The target was protein acetyllysine N-acetyltransferase from Bacillales.

Target sequence: MNNDWQTIISVGVEGGSITLLGRELQPGEWVFKKSINEINLFDGEDETILSPQPTREVRTLKYPLPDPDEVDSWDRALQLLDRYPWPRLNPHKVHPAFRKKVWGALQKIGKQRKENTFDTFQFNRWVRLCFPGYSIEKVVLSTWLQNSKYTTILTGAGMSTESNIPDFRSKEGWWKNIDPRTVATTEALRNRYDLFHEFYSMRIKGLENCSPHKGHEVLASWEQKGLIQAIATQNVDGFHTAAGSRHVYELHGSIHKFRCDNCSFSSSKELFLTKVACSHCGGKLRTGIVLFGESLPETNWNSSLEHIRKSELVIVIGTSLEVFPASSLPQMTDGRTVYINYEMNDNRPKFDLVIKGKAGEVLQQLEEIL

Starting binder sequence: MIRRIRNLLRLLRIMMRLLKRDGDDALYREVRKVYRDFNRTFQRNKDSMSEDELRKYRRTIRDKLEKLLRRMKPRDVR

Predicted structure:
């Protein structure tokens, strides 16, 4: 079976201006990356190797694209071309292998200017072809997001690291040098309550100076615009809701909810922190966070499954997906699957699209493209 | 499509391991039967199936897996 990576990107990214599967590539849209070691320009006739320095830096270069409205004259075009790194776009400083192509493009612009017609679209196309400033993956995802009729987001701890909430699962983040998997348990709640209470009191107080970051706000804005329909989250911090998201399904409960462990009577943060007994039965108060050894909330779990099953696009942000059952959720969609994470685990499930980066940074960049 | 089907079969194996560890023998045996039936059929027929047949096959496994997940209480992983 032939995996035609170029065909998938043409259909998903450009909205069609090259005839592949009856689709056309839009003017000013990208030439594809054909392999890990080769970046190609396609000018309608020839492919040209753009990267004379075959490093990962060329694949990850993120130059701001010129605003089309900034390029309304030949002099302004020359100023913008001089800002970009090698090949430097003074035609006399361009590497000899690319000189003919760059010079040809500049001559076309000059002819249009001489005829009192300046085509900012064709200029921007040549700048993009010479200096790809955006990740192809982000452009593909922005297109998929705009075209999807039903999109669900799945988030984990990496979604909230930019809000300065530590991941206590790593040894560097351990409280009192204690593995949280031994304290965040039903056993610790029932048999070692002083330790349990101190641990969760530290976590509650640690959140008091944390707030949602721009990435949480982007997701809330996308929900408001109808671009996404639901967020399923492993996080307990409440930041999706605090940023304005409404369809949020908290798979591991909430640090902002409190109850008696014995009778389930609702309680408050203040009563928990003062370590008083339940007013109804004298039992121990606890957070609403799902502990190791407990079942996940059935309603939130079932709702997450239903949203993901309905989805044409599922975007996973900031989770390793090493822990069952969360690792099952993306596989339940018939739609496309996208993985956004700063750390890349070799054992993760395969996805249709992968973007390495911090959640907030990637989400802000996607918002700029949309 | 084959990749997506393999991912679902892997999830069934993970469920079997967790259910056996936790001593839920009745559900373990049901999941094991589902896994064996689908895996055998897939290995025998994968090279002869069209893309549309593979999509339908994947949906069949996914629907069965979803029903099994609803019956299996979500569990912590230690």
């Amino acid at each position: 079976m032939n995996n035609d990576w170029q065909t998938i990107i043409s259909v998903g990214v450009e909205g069609g201006s090259i005839t592949l599967l009856g689709r056309e590539l839009q003017p000013g849209e990208w030439v594809f990356k054909k392999s890990i070691n080769e970046i190609n320009l396609f000018d309608g006739e020839d492919e040209t190797i753009l990267s004379p320095q075959p490093t990962r830096e060329v694949r990850t270069l993120k130059y701001p694209l010129p605003d089309p409205d900034e390029v309304d004259s030949w002099d302004r075009a020359l100023q913008l071309l001089d800002r970009y790194p090698w090949p430097r776009l003074n035609p006399h400083k361009v590497h000899p292998a690319f000189r003919k192509k760059v010079w040809g493009a500049l001559q076309k612009i000059g002819k249009q200017r001489k005829e009192n017609t300046f085509d900012t679209f064709q200029f921007n196309r040549w700048v993009r072809l010479c200096f790809p400033g955006y990740s192809i993956e982000k452009v593909v995802l922005s297109t998929w997001l705009q075209n999807s009729k039903y999109t669900t987001i799945l988030t984990g701890a990496g979604m909230s690291t930019e809000s300065n909430i530590p991941d206590f699962r790593s040894k560097e983040g351990w409280w009192k040098n204690i593995d949280p998997r031994t304290v965040a348990t039903t056993e610790a709640l029932r048999n070692r309550y002083d330790l349990f209470h101190e641990f969760y009191s530290m976590r509650i107080k640690g959140l008091e100076n944390c707030s949602p970051h721009k990435g949480h706000e982007v997701l809330a804005s996308w929900e408001q615009k109808g671009l996404i329909q639901a967020i399923a989250t492993q996080n307990v911090d409440g930041f999706h809701t605090a940023a304005g998201s409404r369809h949020v399904y908290e798979l591991h409960g909430s640090i902002h909810k409190f109850r008696c462990d014995n009778c389930s009577f609702s309680s408050s943060k203040e009563l928990f922190l003062t370590k008083v007994a339940c007013s109804h039965c004298g039992g121990k108060l606890r957070t609403g966070i799902v502990l190791f050894g407990e079942s996940l909330p059935e309603t939130n779990w079932n709702s997450s499954l239903e949203h993901i099953r309905k989805s044409e696009l599922v975007i996973v942000i900031g989770t390793s997906l090493e822990v069952f059952p969360a690792s099952s959720l993306p596989q339940m969609t018939d739609g496309r699957t996208v993985y956004i994470n700063y750390e890349m685990n070799d054992n993760r499930p395969k996805f249709d699209l992968v973007i390495k980066g911090k959640a907030g940074e990637v989400l802000q960049q996607l918002e700029e493209i949309l | 499509m084959i990749r997506r089907i393999r991912n679902l079969l892997r999830l069934l194996r993970i469920m079997m391991r967790l259910l056996k560890r936790d001593g839920d023998d009745a559900l373990y045996r049901e999941v094991r039967k589902v896994y064996r039936d689908f895996n055998r059929t897939f290995q025998r027929n994968k090279d002869s199936m069209s893309e549309d047949e593979l999509r339908k096959y994947r949906r069949t496994i996914r629907d069965k897996l979803e029903k099994l997940l609803r019956r299996m209480k979500p569990r912590d992983v230690r």

All structures and effects on binding described here were computed from models of the interface, and none was measured.

The first candidate changed L to N at position 11, in the binder's first helix, where the leucine lay against the target's S328 and Q331. Under this substitution, predicted affinity went up, and the candidate became the working design. The asparagine kept the contact with S328 but left Q331, while the binder's V77 lost touch with the target's F324. A small polar side chain may have suited these polar neighbors better than leucine, though no new bond explained the gain.

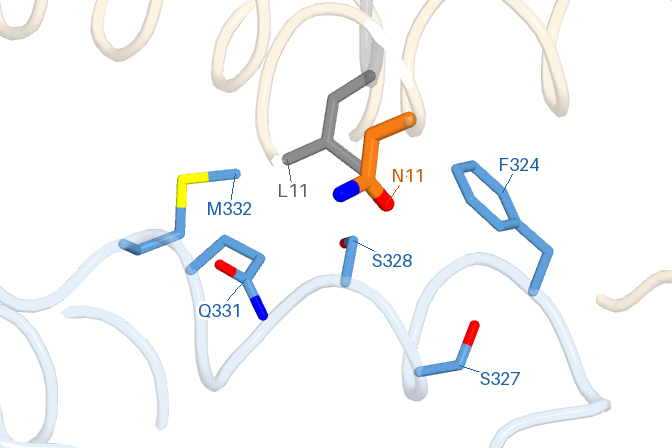
L to N at position 11 near the target's S328 and Q331, with the old side chain in gray, the new one in orange and target residues in blue. The close-ups each come from a single predicted structure, whose polar contacts are dashed; the description keeps to bonds found in a majority of the models.

The next candidate changed R to K at position 59, in the third helix, where the arginine formed a salt bridge with the target's D334. The change seemed to do nothing to predicted binding, and R59 stayed. The lysine found no stable partner, while the binder's E66 and L69 gained contact with the target's M332. The bridge was probably worth little, as is common for exposed charge pairs.

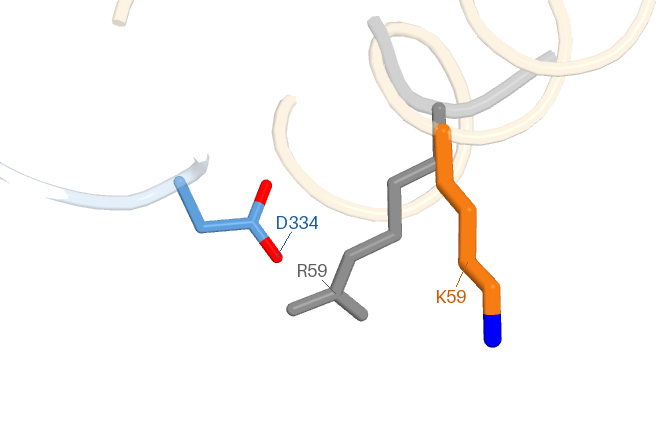
R to K at position 59, shown with the target's D334.

Two substitutions came together next: N to G at position 7 and K to R at position 73. In the first helix, N7 had hydrogen-bonded to the target's Q331 and the backbone of K350, while K73, in the binder's C-terminal loop, rested against the target's G293 and E294. Versus the working design, this candidate was predicted to be the weaker binder, and it was dropped. The glycine only grazed Q331, the arginine lay against S295, and the binder's R75 lost its backbone hydrogen bond to the target's F324. Glycine gave up the asparagine's bonds and tends to loosen helices, making it a plausible cause, but neither substitution was tested alone.

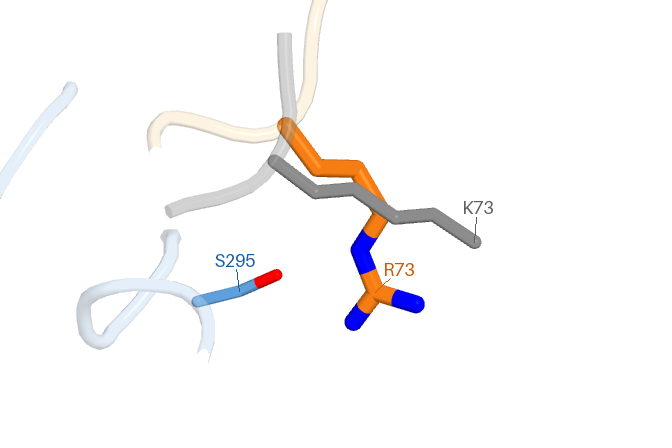
K to R at position 73 beside the target's S295, with the old binder laid onto the new pose.

Another pair changed R to F at position 58 and R to S at position 75. R58, in the third helix, made a salt bridge with the target's D334, and R75, in the loop, shared a backbone hydrogen bond with the target's F324. The double mutant was expected to bind more avidly than the working design, and both substitutions were carried forward. The phenylalanine settled against T333 and D334, and the serine kept the backbone bond. The binder's R55 gained a salt bridge to D334 as its R62 lost one. The ring may have covered this surface better while other arginines supplied the charge, but the credit could not be divided between the substitutions.

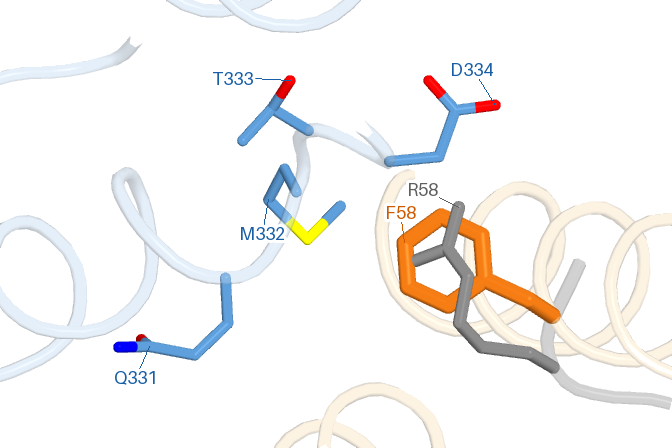
R to F at position 58, shown with the target's Q331, M332, T333 and D334.

A candidate then changed L to E at position 69, where the third-helix leucine nestled among the target's W301, F324, S328 and M332. Under this substitution, predicted affinity fell sharply, so L69 was retained. The glutamate still touched F324 and hydrogen-bonded to S328, but it lost W301 and M332. That bond probably could not repay the cost of placing a charge in a largely hydrophobic patch.

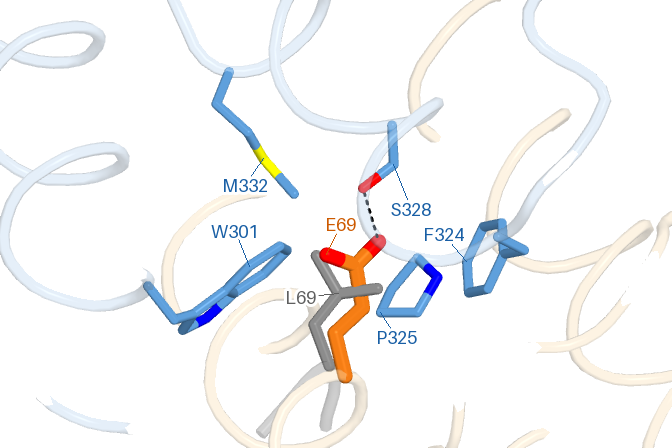
L to E at position 69 among the target's W301, F324, S328 and M332.

In the same helix, D was changed to E at position 63, where the aspartate formed a salt bridge with the target's R309. The change appeared to make no difference to modelled binding, and D63 stayed. Although it had the same charge, the longer glutamate made no lasting contact. The bridge may have been dispensable because the binder's E66 also paired with R309.

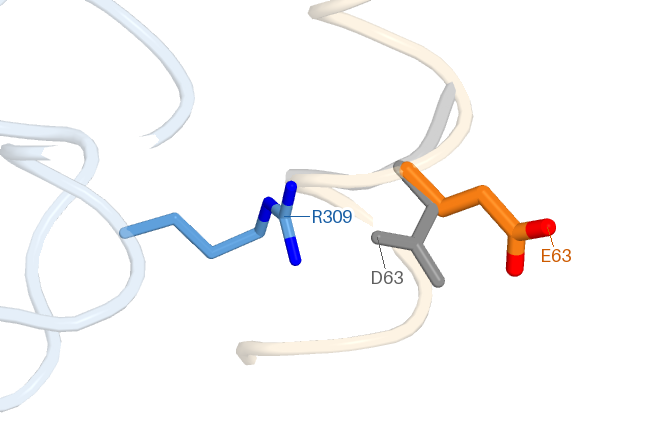
D to E at position 63, shown with the target's R309.

The next candidate changed N to E at position 11 and D to N at position 76. N11 now touched the target's F324 and S328, while D76, in the loop, made a salt bridge with the target's R181 and sat near the like charge of E322. Against the working design, this was probably the weaker binder in the models, and it was set aside. The glutamate hydrogen-bonded to S328 and reached Q331. The new asparagine gave up R181 for a hydrogen bond to H252 and contacts with F292 and V323, and the binder's L69 lost the target's W301. A charge near the hydrophobic patch or the shifted loop could have outweighed the new bonds, but their effects were not separated.

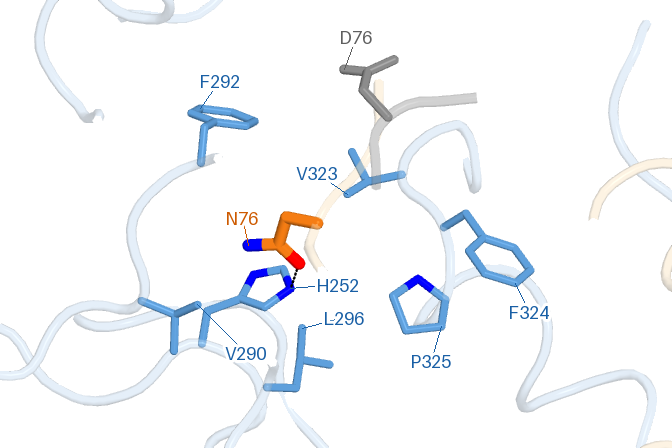
D to N at position 76 near the target's H252, F292 and V323, with the old binder laid onto the new pose.

Also in the loop, S was changed to P at position 75, where the serine's backbone hydrogen-bonded to that of the target's F324. The mutant was predicted to bind far less avidly than the working design, so S75 remained. The proline leaned on F324 and P325, but the backbone bond disappeared, as did the more distant contacts of the binder's R4 and R55 with the target's D334. Proline lacks an amide hydrogen and restricts the backbone, so it likely broke a pairing that both arginine and serine allowed.

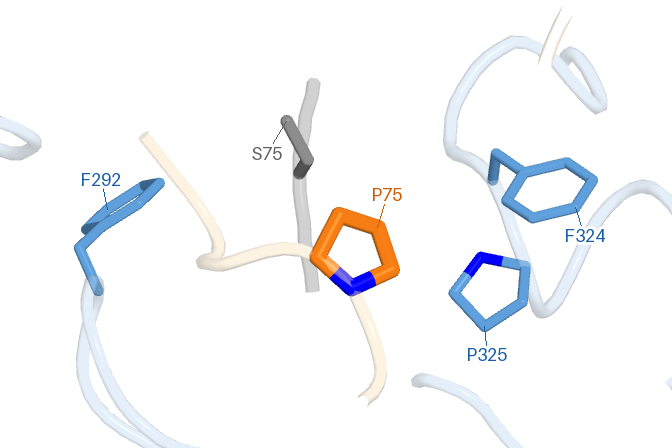
S to P at position 75, shown with the target's F292, F324 and P325.

At the end of the third helix, R was changed to S at position 70, where the arginine hydrogen-bonded to the target's N302. With this substitution, predicted affinity held steady, and the working design kept R70. The serine merely brushed W301, suggesting that the bond to N302 had contributed little.

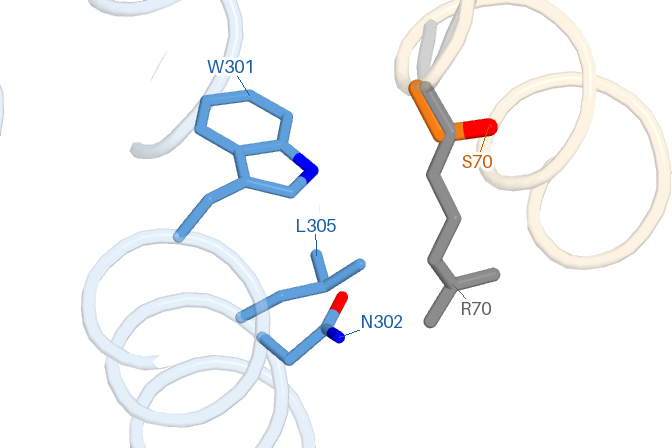
R to S at position 70 near the target's W301, N302 and L305.

Another candidate changed I to L at position 14 and V to L at position 77. I14, in the first helix, pressed against the target's F324. V77, in the loop, touched both F324 and E322 and shared a backbone hydrogen bond with the latter. Together the changes seemed to hurt predicted binding badly, and neither was kept. L77 preserved the valine's contacts, but L14 no longer held on to the target, and the binder's R10, R55 and M72 also lost contacts. The fit around F324 may have depended on side-chain shape as well as hydrophobicity, although neither leucine could be blamed alone.

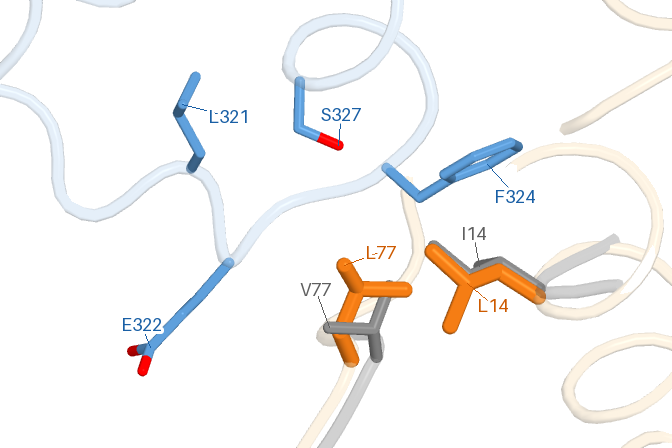
V to L at position 77 and I to L at position 14, shown with the target's E322 and F324.

R was then changed to V at position 59, where the arginine still bridged to the target's D334. Compared with the working design, this was predicted to be an equally good binder, and R59 again stayed. Like the lysine before it, the valine had no consistent contact, supporting the inference that neither the bridge nor the charge mattered much here.

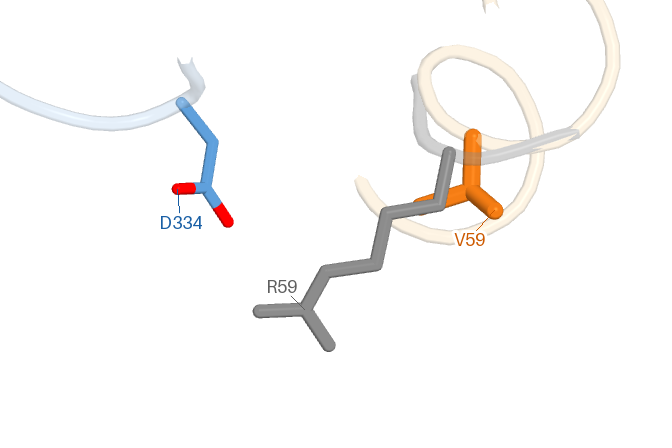
R to V at position 59, shown with the target's D334.

A further candidate changed S to R at position 75 and R to I at position 78. S75 made the backbone bond to the target's F324, while the terminal R78 lay against the target's E322 and near the like charge of R181. The mutant was expected to bind less avidly than the working design and was discarded. The restored arginine kept the backbone bond and the isoleucine still touched E322, though the binder's N11 lost F324. These small shifts did not explain the decline or show which substitution caused it.

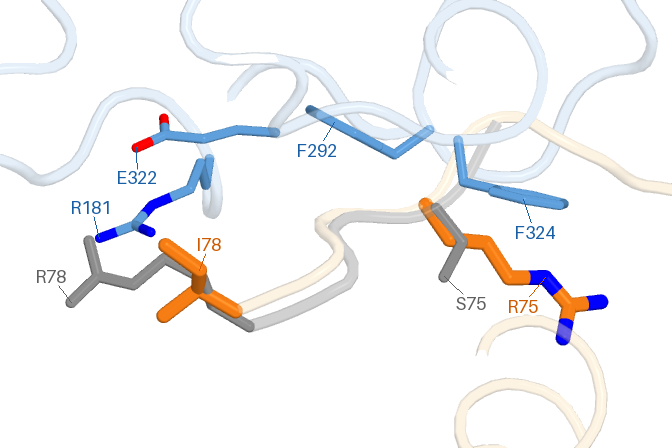
S to R at position 75 and R to I at position 78, shown with the target's R181, E322 and F324.

In the same loop, P was changed to Y at position 74, where the proline touched the target's V290 and L296. Under this substitution, predicted affinity rose, and the candidate became the working design. The tyrosine kept those neighbors, reached H252, L291, F292 and V323, and made backbone hydrogen bonds with G293 and E294. The binder's K73 also gained a hydrogen bond to the target's S295, while its D76 lost the bridge to R181. The ring likely filled a mostly hydrophobic pocket, and removing proline may have freed the backbone to pair with the target's loop.

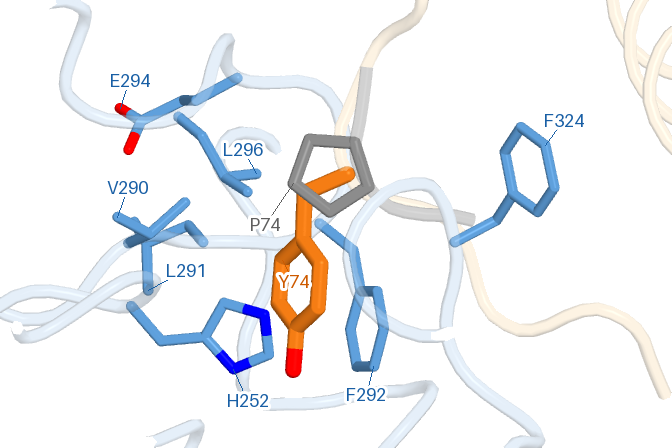
P to Y at position 74 among the target's H252, V290, L291, F292, E294 and L296.

That candidate was the best overall, with N11, F58, Y74 and S75 distinguishing it from the starting binder. Its interface was modelled with confidence, and it was predicted to bind far better than the start.

Final binder sequence: MIRRIRNLLRNLRIMMRLLKRDGDDALYREVRKVYRDFNRTFQRNKDSMSEDELRKYFRTIRDKLEKLLRRMKYSDVR

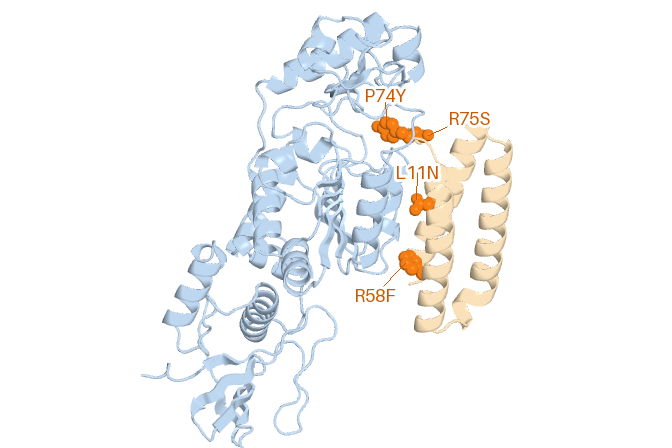
The whole final complex, with the target in pale blue, the binder in pale orange and the side chains that differ from the start as orange spheres.

The predictions favored a binder that surrounded the target's F324 with hydrophobic side chains. L69 had the clearest support, while I14, M15, L18, M72 and V77 completed the modelled cluster. In the binder's loop, they favored a large aromatic residue at position 74 and a backbone at position 75 able to hydrogen-bond to F324. In the helices, they favored asparagine at position 11 and, on evidence from paired substitutions only, N7 and F58. The contacts of the binder's R3 and R4 with the target's D352 persisted but were never tested, whereas positions 59, 63 and 70 tolerated losing their polar bonds. The clearest things to avoid were a negative charge at position 69, proline at position 75, and the combination of leucines at positions 14 and 77.